# Designing a nanobody against a RelE toxin

The target is the addiction module toxin RelE from Candidatus Woesebacteria, or possibly one domain of it. The site combines a helical stretch with neighboring loops and the N-terminus.

Target sequence: MEVVVTPQAKKQIKKLSKVTQILIVEKLKKLELGILVNFQKLSGYKGAFRVRVGNYRIVYRLLKGKAYVVLVGHRKEIYLLLRKLLG

Starting nanobody: QVQLQESGGGLVQAGGSLRLSCAASGSVSGINRMGWYRQAPGKQRELVAVIHKTTTYYADSVKGRFTISRDNAKNTVYLQMDSLRPEDTAVYYCNALNFGEEFKNYWGQGTQVTVSS

In silico complex, binder last:
Amino acid sequence: MEVVVTPQAKKQIKKLSKVTQILIVEKLKKLELGILVNFQKLSGYKGAFRVRVGNYRIVYRLLKGKAYVVLVGHRKEIYLLLRKLLG
Amino acid sequence: QVQLQESGGGLVQAGGSLRLSCAASGSVSGINRMGWYRQAPGKQRELVAVIHKTTTYYADSVKGRFTISRDNAKNTVYLQMDSLRPEDTAVYYCNALNFGEEFKNYWGQGTQVTVSS
């Protein structure tokens, strides 16, 4: 599956430590292969998912067989960012 | 509707080899990724290997011993299992994943692999 990282999510990833960036990239490679570990469908947001990477979360949306990574952030911040982005 | 049929399981001595096959039929145009999982008695089903296009992934426990391949013309995925160990004993399940249906999974009924010491 093609995985597309939005400009916002790219900026969010770049702010993280190098170790965390590596772990996120590894998780995105698994998502590309449809290996869905530690994922949860977001209630109330059609086609949206949250994936856990340690203390961080990746939020992506499925559209036409592609995954769009829209948010990456710490577990303590991700719900605020999610409400701001998706309502 | 996708149907998956595994074959090639059986009894083999440690150090031996088996080749598993899984043929997909039905509405196969929606299948993107195929793979193999296994479940030993009393354990959870675990990923063994997946393939999408030419990209592959293997569980650490099987790297270098197992090889996944796919024949798209036949809608068939293969698992070549070499240097088999008793801990590889499990029911092996074929899996197909449709990315367009929010990762809808299709499963075969499984084929038993038993590796004797």

All structures and binding outcomes here are computed, and none comes from an assay. Numbering is sequential along each chain rather than by an antibody scheme. Every mutation is in the nanobody, and each variant is built from and compared with the incumbent, the best design so far.

## Variant 1

Problem: What is the net effect of Phe99→Asn, Gly100→Tyr and Phe103→Tyr on predicted binding?

Solution: A net loss, so the starting design stays. In its CDR3, Phe99 touches target Met1 and Gly34, and Phe103 lies against target Met1, Leu36, Tyr60 and Leu62. The variant has no reliable placement. Added polarity may spoil this largely nonpolar contact, though no mutation is isolated.

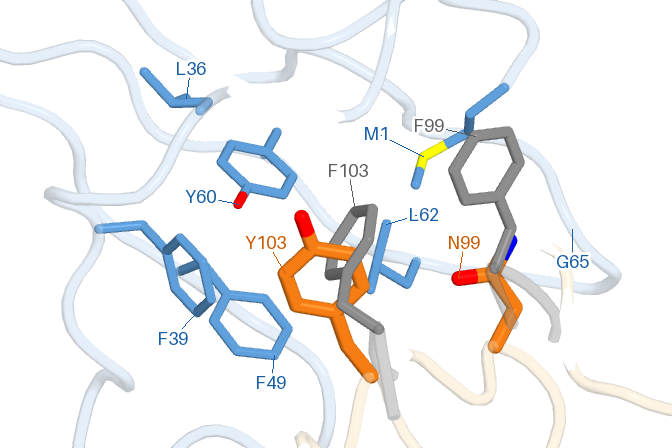
Phe103→Tyr and Phe99→Asn near target Met1, Leu36 and Tyr60, with old side chains gray, new ones orange and target residues blue. Here and below, any dashes link polar atoms that lie close in one sampled model; the description keeps to bonds found in a majority of the models.

## Variant 2

Problem: Is His52→Arg with Thr55→Leu and Phe103→Arg a predicted gain, loss or neutral change?

Solution: A gain, and this becomes the incumbent. In CDR2, Arg52 trades histidine's hydrogen bond to the target Met1 backbone for a salt bridge with target Glu32. Leu55 reaches target Lys29 and Glu32 as well as Leu33. Arg103 gives up most of phenylalanine's contacts, so the CDR2 gains plausibly outweigh that loss.

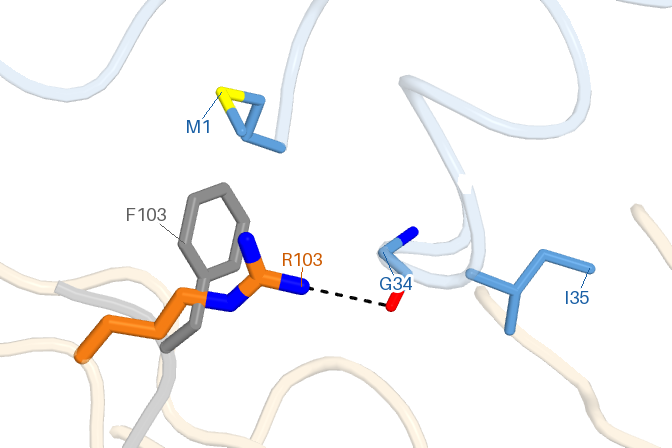
Phe103→Arg near target Met1, Gly34 and Ile35, with the old binder overlaid on the new pose.

## Variant 3

Problem: After Gly100→Tyr, how well is the nanobody expected to bind?

Solution: Probably about as well as before, so the incumbent stays. Glycine makes no lasting contact from this CDR3 position, while tyrosine rests against target Lys64 and Gly65. Extra contact here apparently adds little.

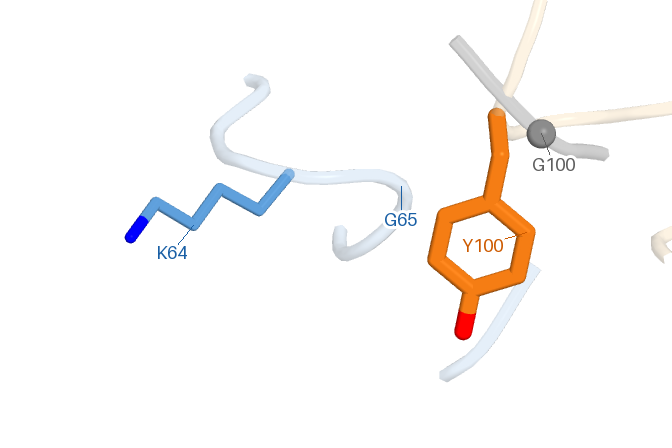
Gly100→Tyr beside target Lys64 and Gly65.

## Variant 4

Problem: What do Arg52→Trp, Leu55→Tyr and Phe99→Tyr do to modelled binding?

Solution: They impair it greatly and are discarded. No dependable complex emerges. Tryptophan cannot replace Arg52's salt bridge to target Glu32, and the tyrosines may fit poorly where Leu55 meets the target helix and Phe99 meets target Met1.

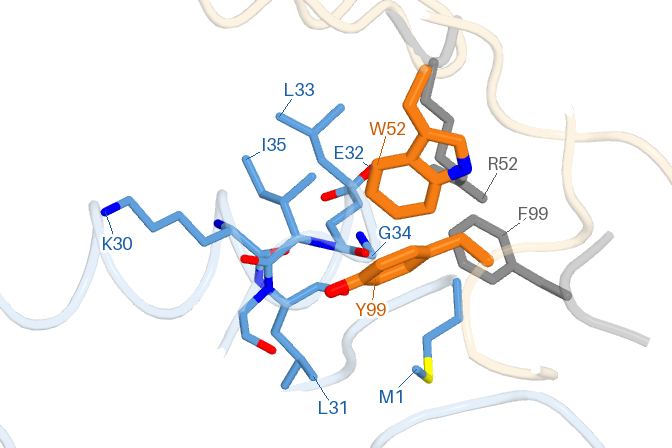
Phe99→Tyr and Arg52→Trp near target Met1, Glu32 and Gly34, overlaid on the incumbent's pose.

## Variant 5

Problem: Does Asn32→Asp reduce the nanobody's predicted hold on the target?

Solution: No, the hold becomes firmer, and this is the new incumbent. In CDR1, asparagine has no persistent contact, whereas aspartate hydrogen-bonds to the target Met1 backbone. A carboxylate may suit the positive amino group expected at the start of a chain.

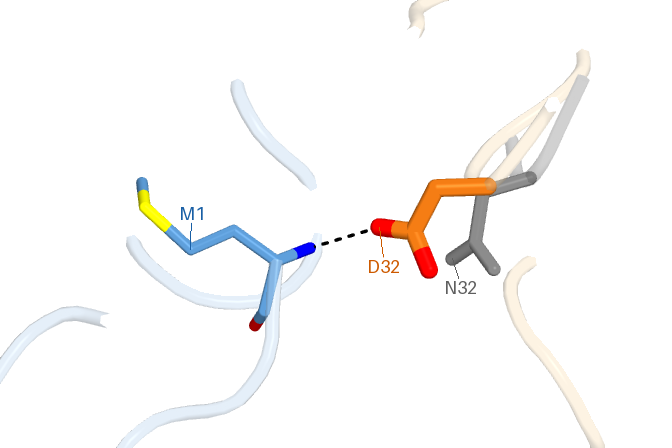
Asn32→Asp beside target Met1.

## Variant 6

Problem: What is the net predicted effect of Arg33→Thr, Thr56→Met and Glu102→Pro?

Solution: A net gain in binding, and all three are carried forward. The smaller Thr33 preserves arginine's packing and backbone hydrogen bond with target Leu33. Where Thr56 only grazes that leucine, Met56 bonds through its backbone to target Lys29. Position 102 has no stable contact either way. Binder Leu97 and Arg103 also engage target Gly34, the latter by a hydrogen bond to its backbone. The credit cannot be divided.

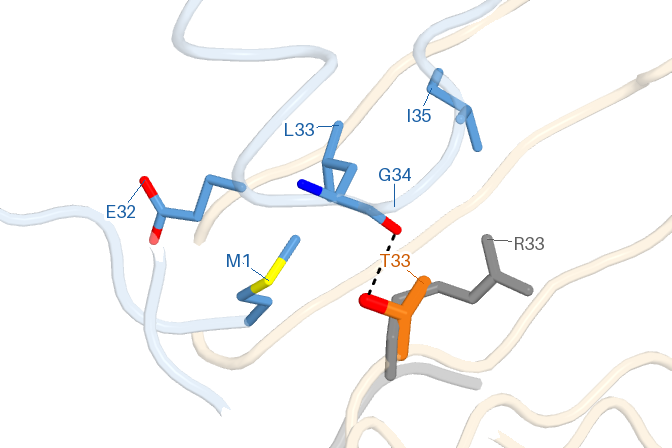
Arg33→Thr near target Glu32, Leu33 and Gly34.

## Variant 7

Problem: Do Asp32→Glu, Thr33→Phe and Arg103→Ala together count as a predicted gain, loss or neutral change?

Solution: A large loss, so the incumbent stays. The model cannot place this variant with confidence. All three original residues hydrogen-bond to target backbone, at Met1, Leu33 and Gly34 respectively. Phenylalanine and alanine side chains cannot do so, and glutamate may reach too far.

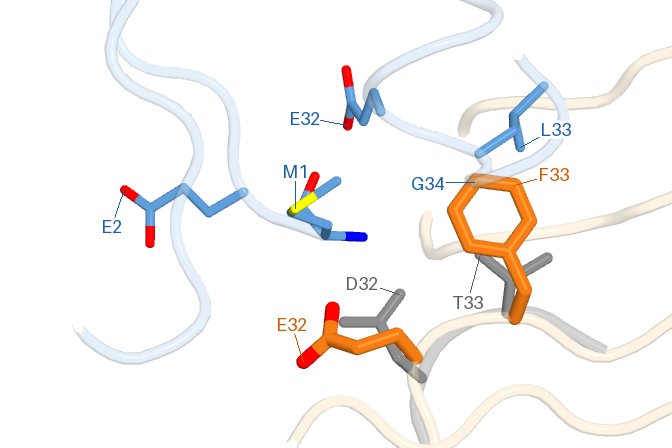
Thr33→Phe and Asp32→Glu near target Met1 and Leu33, overlaid on the incumbent's pose.

## Variant 8

Problem: After Asp32→Trp, how well is the nanobody expected to bind?

Solution: Probably less well, so aspartate stays. Tryptophan loses the bond to target Met1 and finds no regular partner. Binder Arg103 also loses its bond to target Gly34. Bulk appears to be no substitute for a well-placed carboxylate.

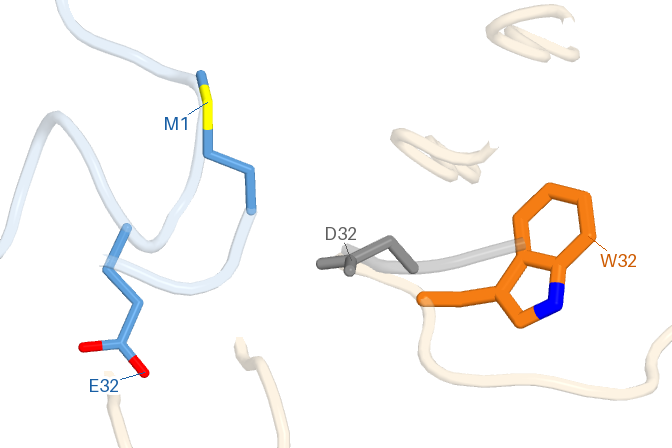
Asp32→Trp near target Met1 and Glu32.

## Variant 9

Problem: How do Tyr57→Leu, Phe99→His and Glu101→Asp affect modelled binding?

Solution: They impair it severely and are dropped. In CDR2, Tyr57 spans target Lys30 and Ile35; leucine keeps Lys30 and adds Lys29 and Leu33, but misses Ile35. His99 only brushes target Met1, Asp101 loses a faint contact with target Lys64, and Arg103's bond disappears. Poorer coverage of target Ile35 and Met1 is a plausible cause.

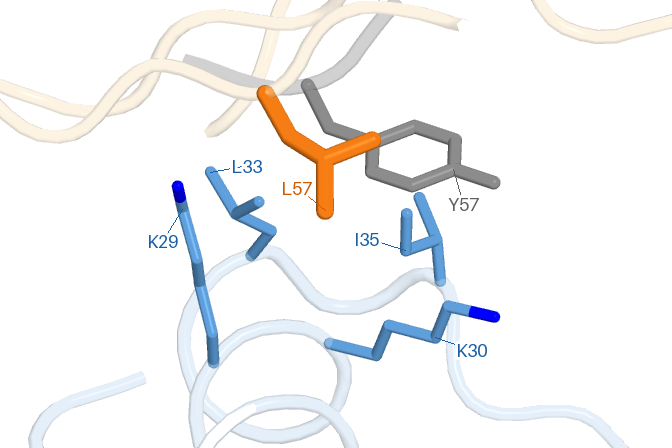
Tyr57→Leu among target Lys29, Lys30, Leu33 and Ile35.

## Variant 10

Problem: Do Leu55→Ile, Phe99→Leu and Arg103→Pro reduce the predicted hold?

Solution: Yes, and the incumbent stays. The nanobody shifts, bringing Leu99 onto target Phe39 and Gly65, and Pro103 onto target Phe39, Phe49 and Leu62. Meanwhile Ile55 leaves the helix, and binder Thr33 and Val50 stop packing against target Leu33. The new hydrophobic contacts seem not to repay those losses.

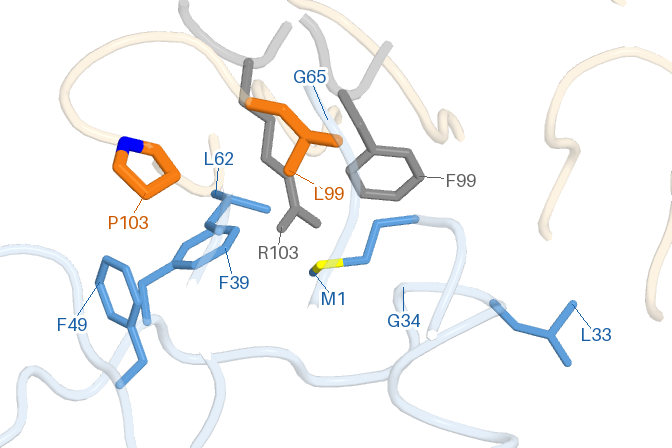
Phe99→Leu and Arg103→Pro near target Met1, Phe39, Phe49 and Leu62.

## Variant 11

Problem: What net effect do Thr33→Phe, Tyr57→Asp and Arg103→Leu have on predicted binding?

Solution: A large net loss, and none is kept. The binding arrangement becomes uncertain. The mutations remove polar groups facing the backbone of target Leu33 and Gly34, and swap the ring covering target Ile35 for a charge. Any of these could contribute.

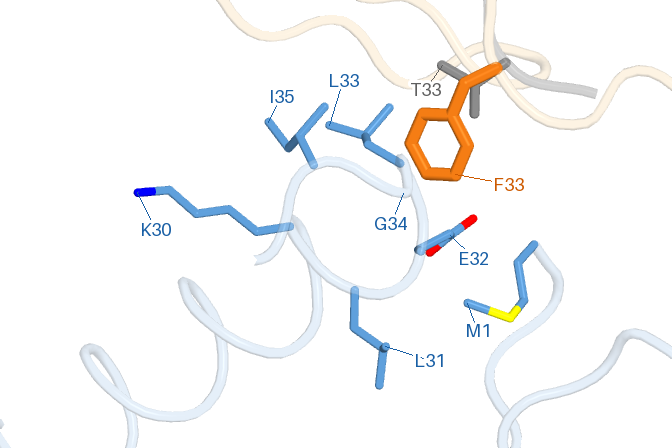
Thr33→Phe near target Leu33 and Gly34, overlaid on the incumbent's pose.

## Variant 12

Problem: Is Thr33→Leu alone a predicted gain, loss or neutral change?

Solution: A large loss, so threonine stays. This single mutation leaves no convincing docked structure. Leucine's side chain cannot hydrogen-bond to the backbone of target Leu33. Since the longer arginine makes that bond in earlier designs, polarity and shape probably matter more than size alone.

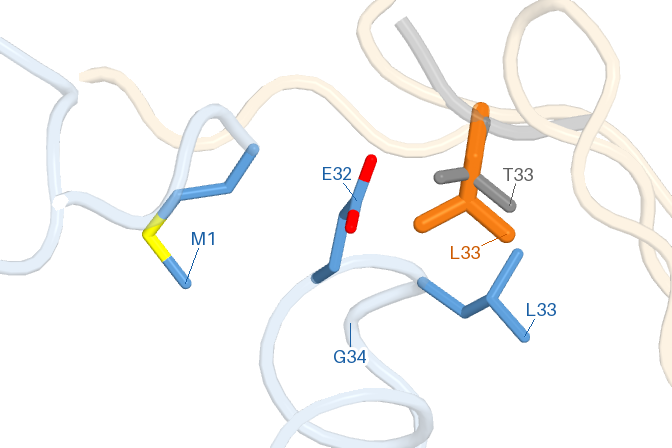
Binder Thr33→Leu near target Leu33 and Gly34, overlaid on the incumbent's pose.

## Variant 13

Problem: After Thr33→Leu, Tyr57→Asp and Glu101→Asp, how well is the nanobody expected to bind?

Solution: Probably far less well, so the incumbent stays. Its placement is again unreliable. Thr33→Leu does comparable damage alone, so this says little about losing Tyr57's contact with target Lys30 and Ile35, or about shortening Glu101.

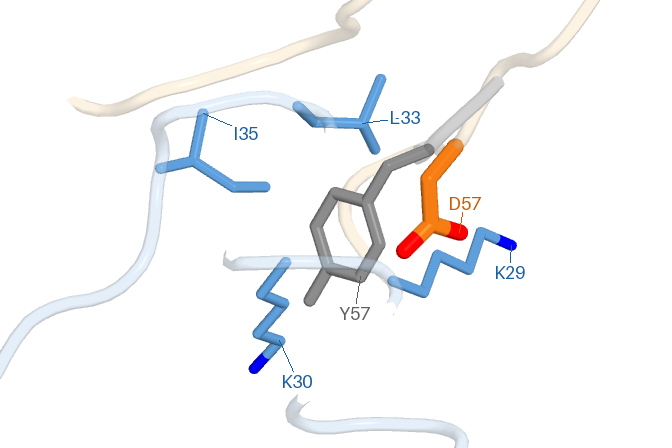
Tyr57→Asp near target Lys30 and Ile35, overlaid on the incumbent's pose.

## Variant 14

Problem: What does Arg52→Phe do to modelled binding?

Solution: It impairs binding greatly, and arginine stays. Arg52 lies against target Met1 and Glu32 and pairs with the latter's charge. With phenylalanine, no trustworthy complex forms, suggesting that a nonpolar ring is a poor partner for this acidic spot.

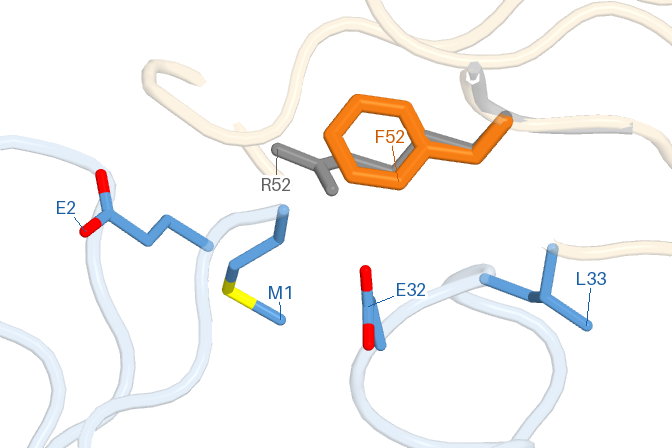
Arg52→Phe near target Met1 and Glu32, overlaid on the incumbent's pose.

## Variant 15

Problem: Do Thr33→Tyr, Val50→Pro and Met56→Phe reduce the predicted hold?

Solution: Yes, sharply, and all are discarded. The model settles on no clear placement. Tyrosine may fit badly against target Leu33 despite its hydroxyl, and proline may distort the strand where Val50 meets target Leu33 and Ile35. Met56 bonds through its backbone, so phenylalanine's effect is unclear.

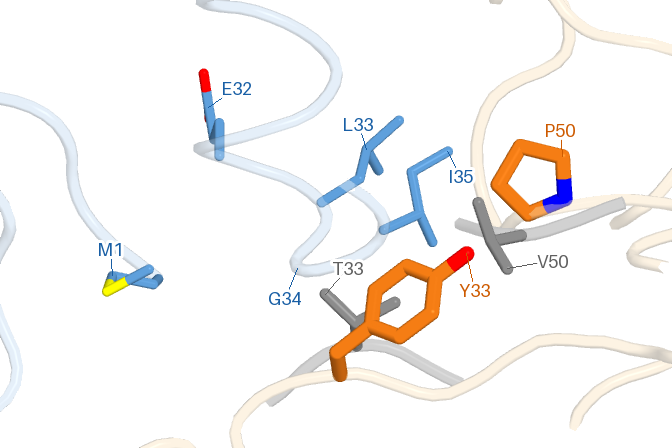
Thr33→Tyr and Val50→Pro near target Leu33 and Ile35, overlaid on the incumbent's pose.

## Variant 16

Problem: What is the net predicted effect of Arg52→Tyr, Glu101→Pro and Arg103→Glu?

Solution: A large net loss in binding, so the incumbent stays. The nanobody docks elsewhere, with Tyr52 against target Leu23, Val53 and Gly54, and Glu103 hydrogen-bonded to target Ser17 and Thr20. Losing both arginines' polar contacts may release it from the original site.

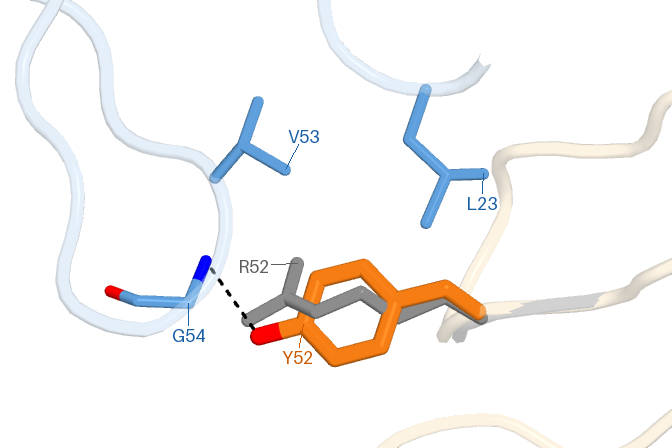
Arg52→Tyr near target Leu23, Val53 and Gly54, with the old binder overlaid on the new pose.

## Variant 17

Problem: Is Thr33→Arg with Arg52→Tyr and Arg103→Gln a predicted gain, loss or neutral change?

Solution: A loss, and the incumbent stays. Binder Arg33 bonds to the backbone of target Leu33 and Gly34, and Tyr52 still touches target Met1 and Glu32, so a ring can fit here. However, the salt bridge is gone, Gln103 loses the bond to target Gly34, and binder Asp32 lets go of target Met1. These polar losses likely explain the decline.

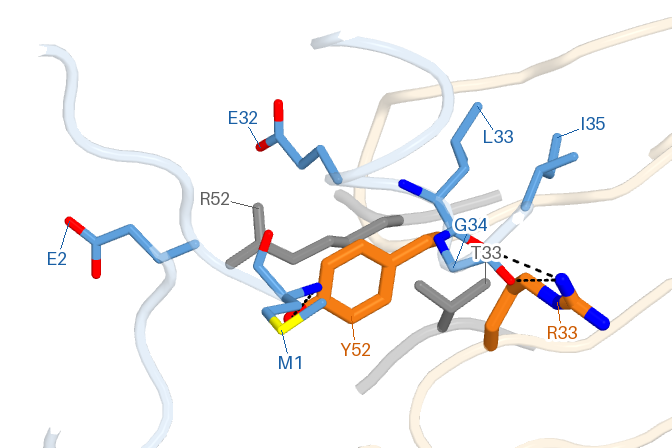
Arg52→Tyr and Thr33→Arg near target Met1, Glu32, Leu33 and Gly34.

## What this target wants

The best design is variant 6, carrying Asn32→Asp, Arg33→Thr, His52→Arg, Thr55→Leu, Thr56→Met, Glu102→Pro and Phe103→Arg. It is predicted to bind far better than the start, with moderate confidence in its interface.

Final nanobody: QVQLQESGGGLVQAGGSLRLSCAASGSVSGIDTMGWYRQAPGKQRELVAVIRKTLMYYADSVKGRFTISRDNAKNTVYLQMDSLRPEDTAVYYCNALNFGEPRKNYWGQGTQVTVSS

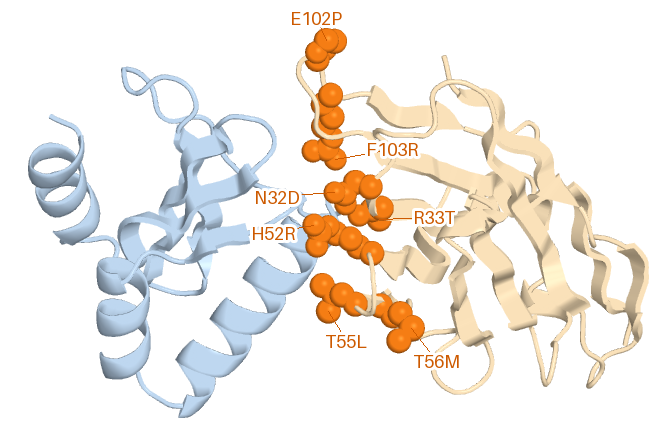
The final complex, with the target pale blue, the nanobody pale orange and mutated side chains as orange spheres.

The predictions favor a binder centered on target Glu32 to Ile35 and nearby Met1. Single mutations best support three binder positions: aspartate at 32 for the target Met1 backbone, a hydrogen-bonding threonine at 33 for the target Leu33 backbone, and positively charged arginine at 52 for target Glu32.

Less directly, they favor hydrophobic cover from binder Leu47, Val50, Leu55 and Tyr57 around target Leu33 and Ile35, and from Leu97 and Phe99 around target Gly34 and Met1. Binder Met56 and Arg103 add hydrogen bonds to target Lys29 and Gly34.

They disfavor leucine or rings at binder position 33, aromatic replacements for Asp32 or Arg52, and trading contact with the target helix for more hydrophobic contact through CDR3.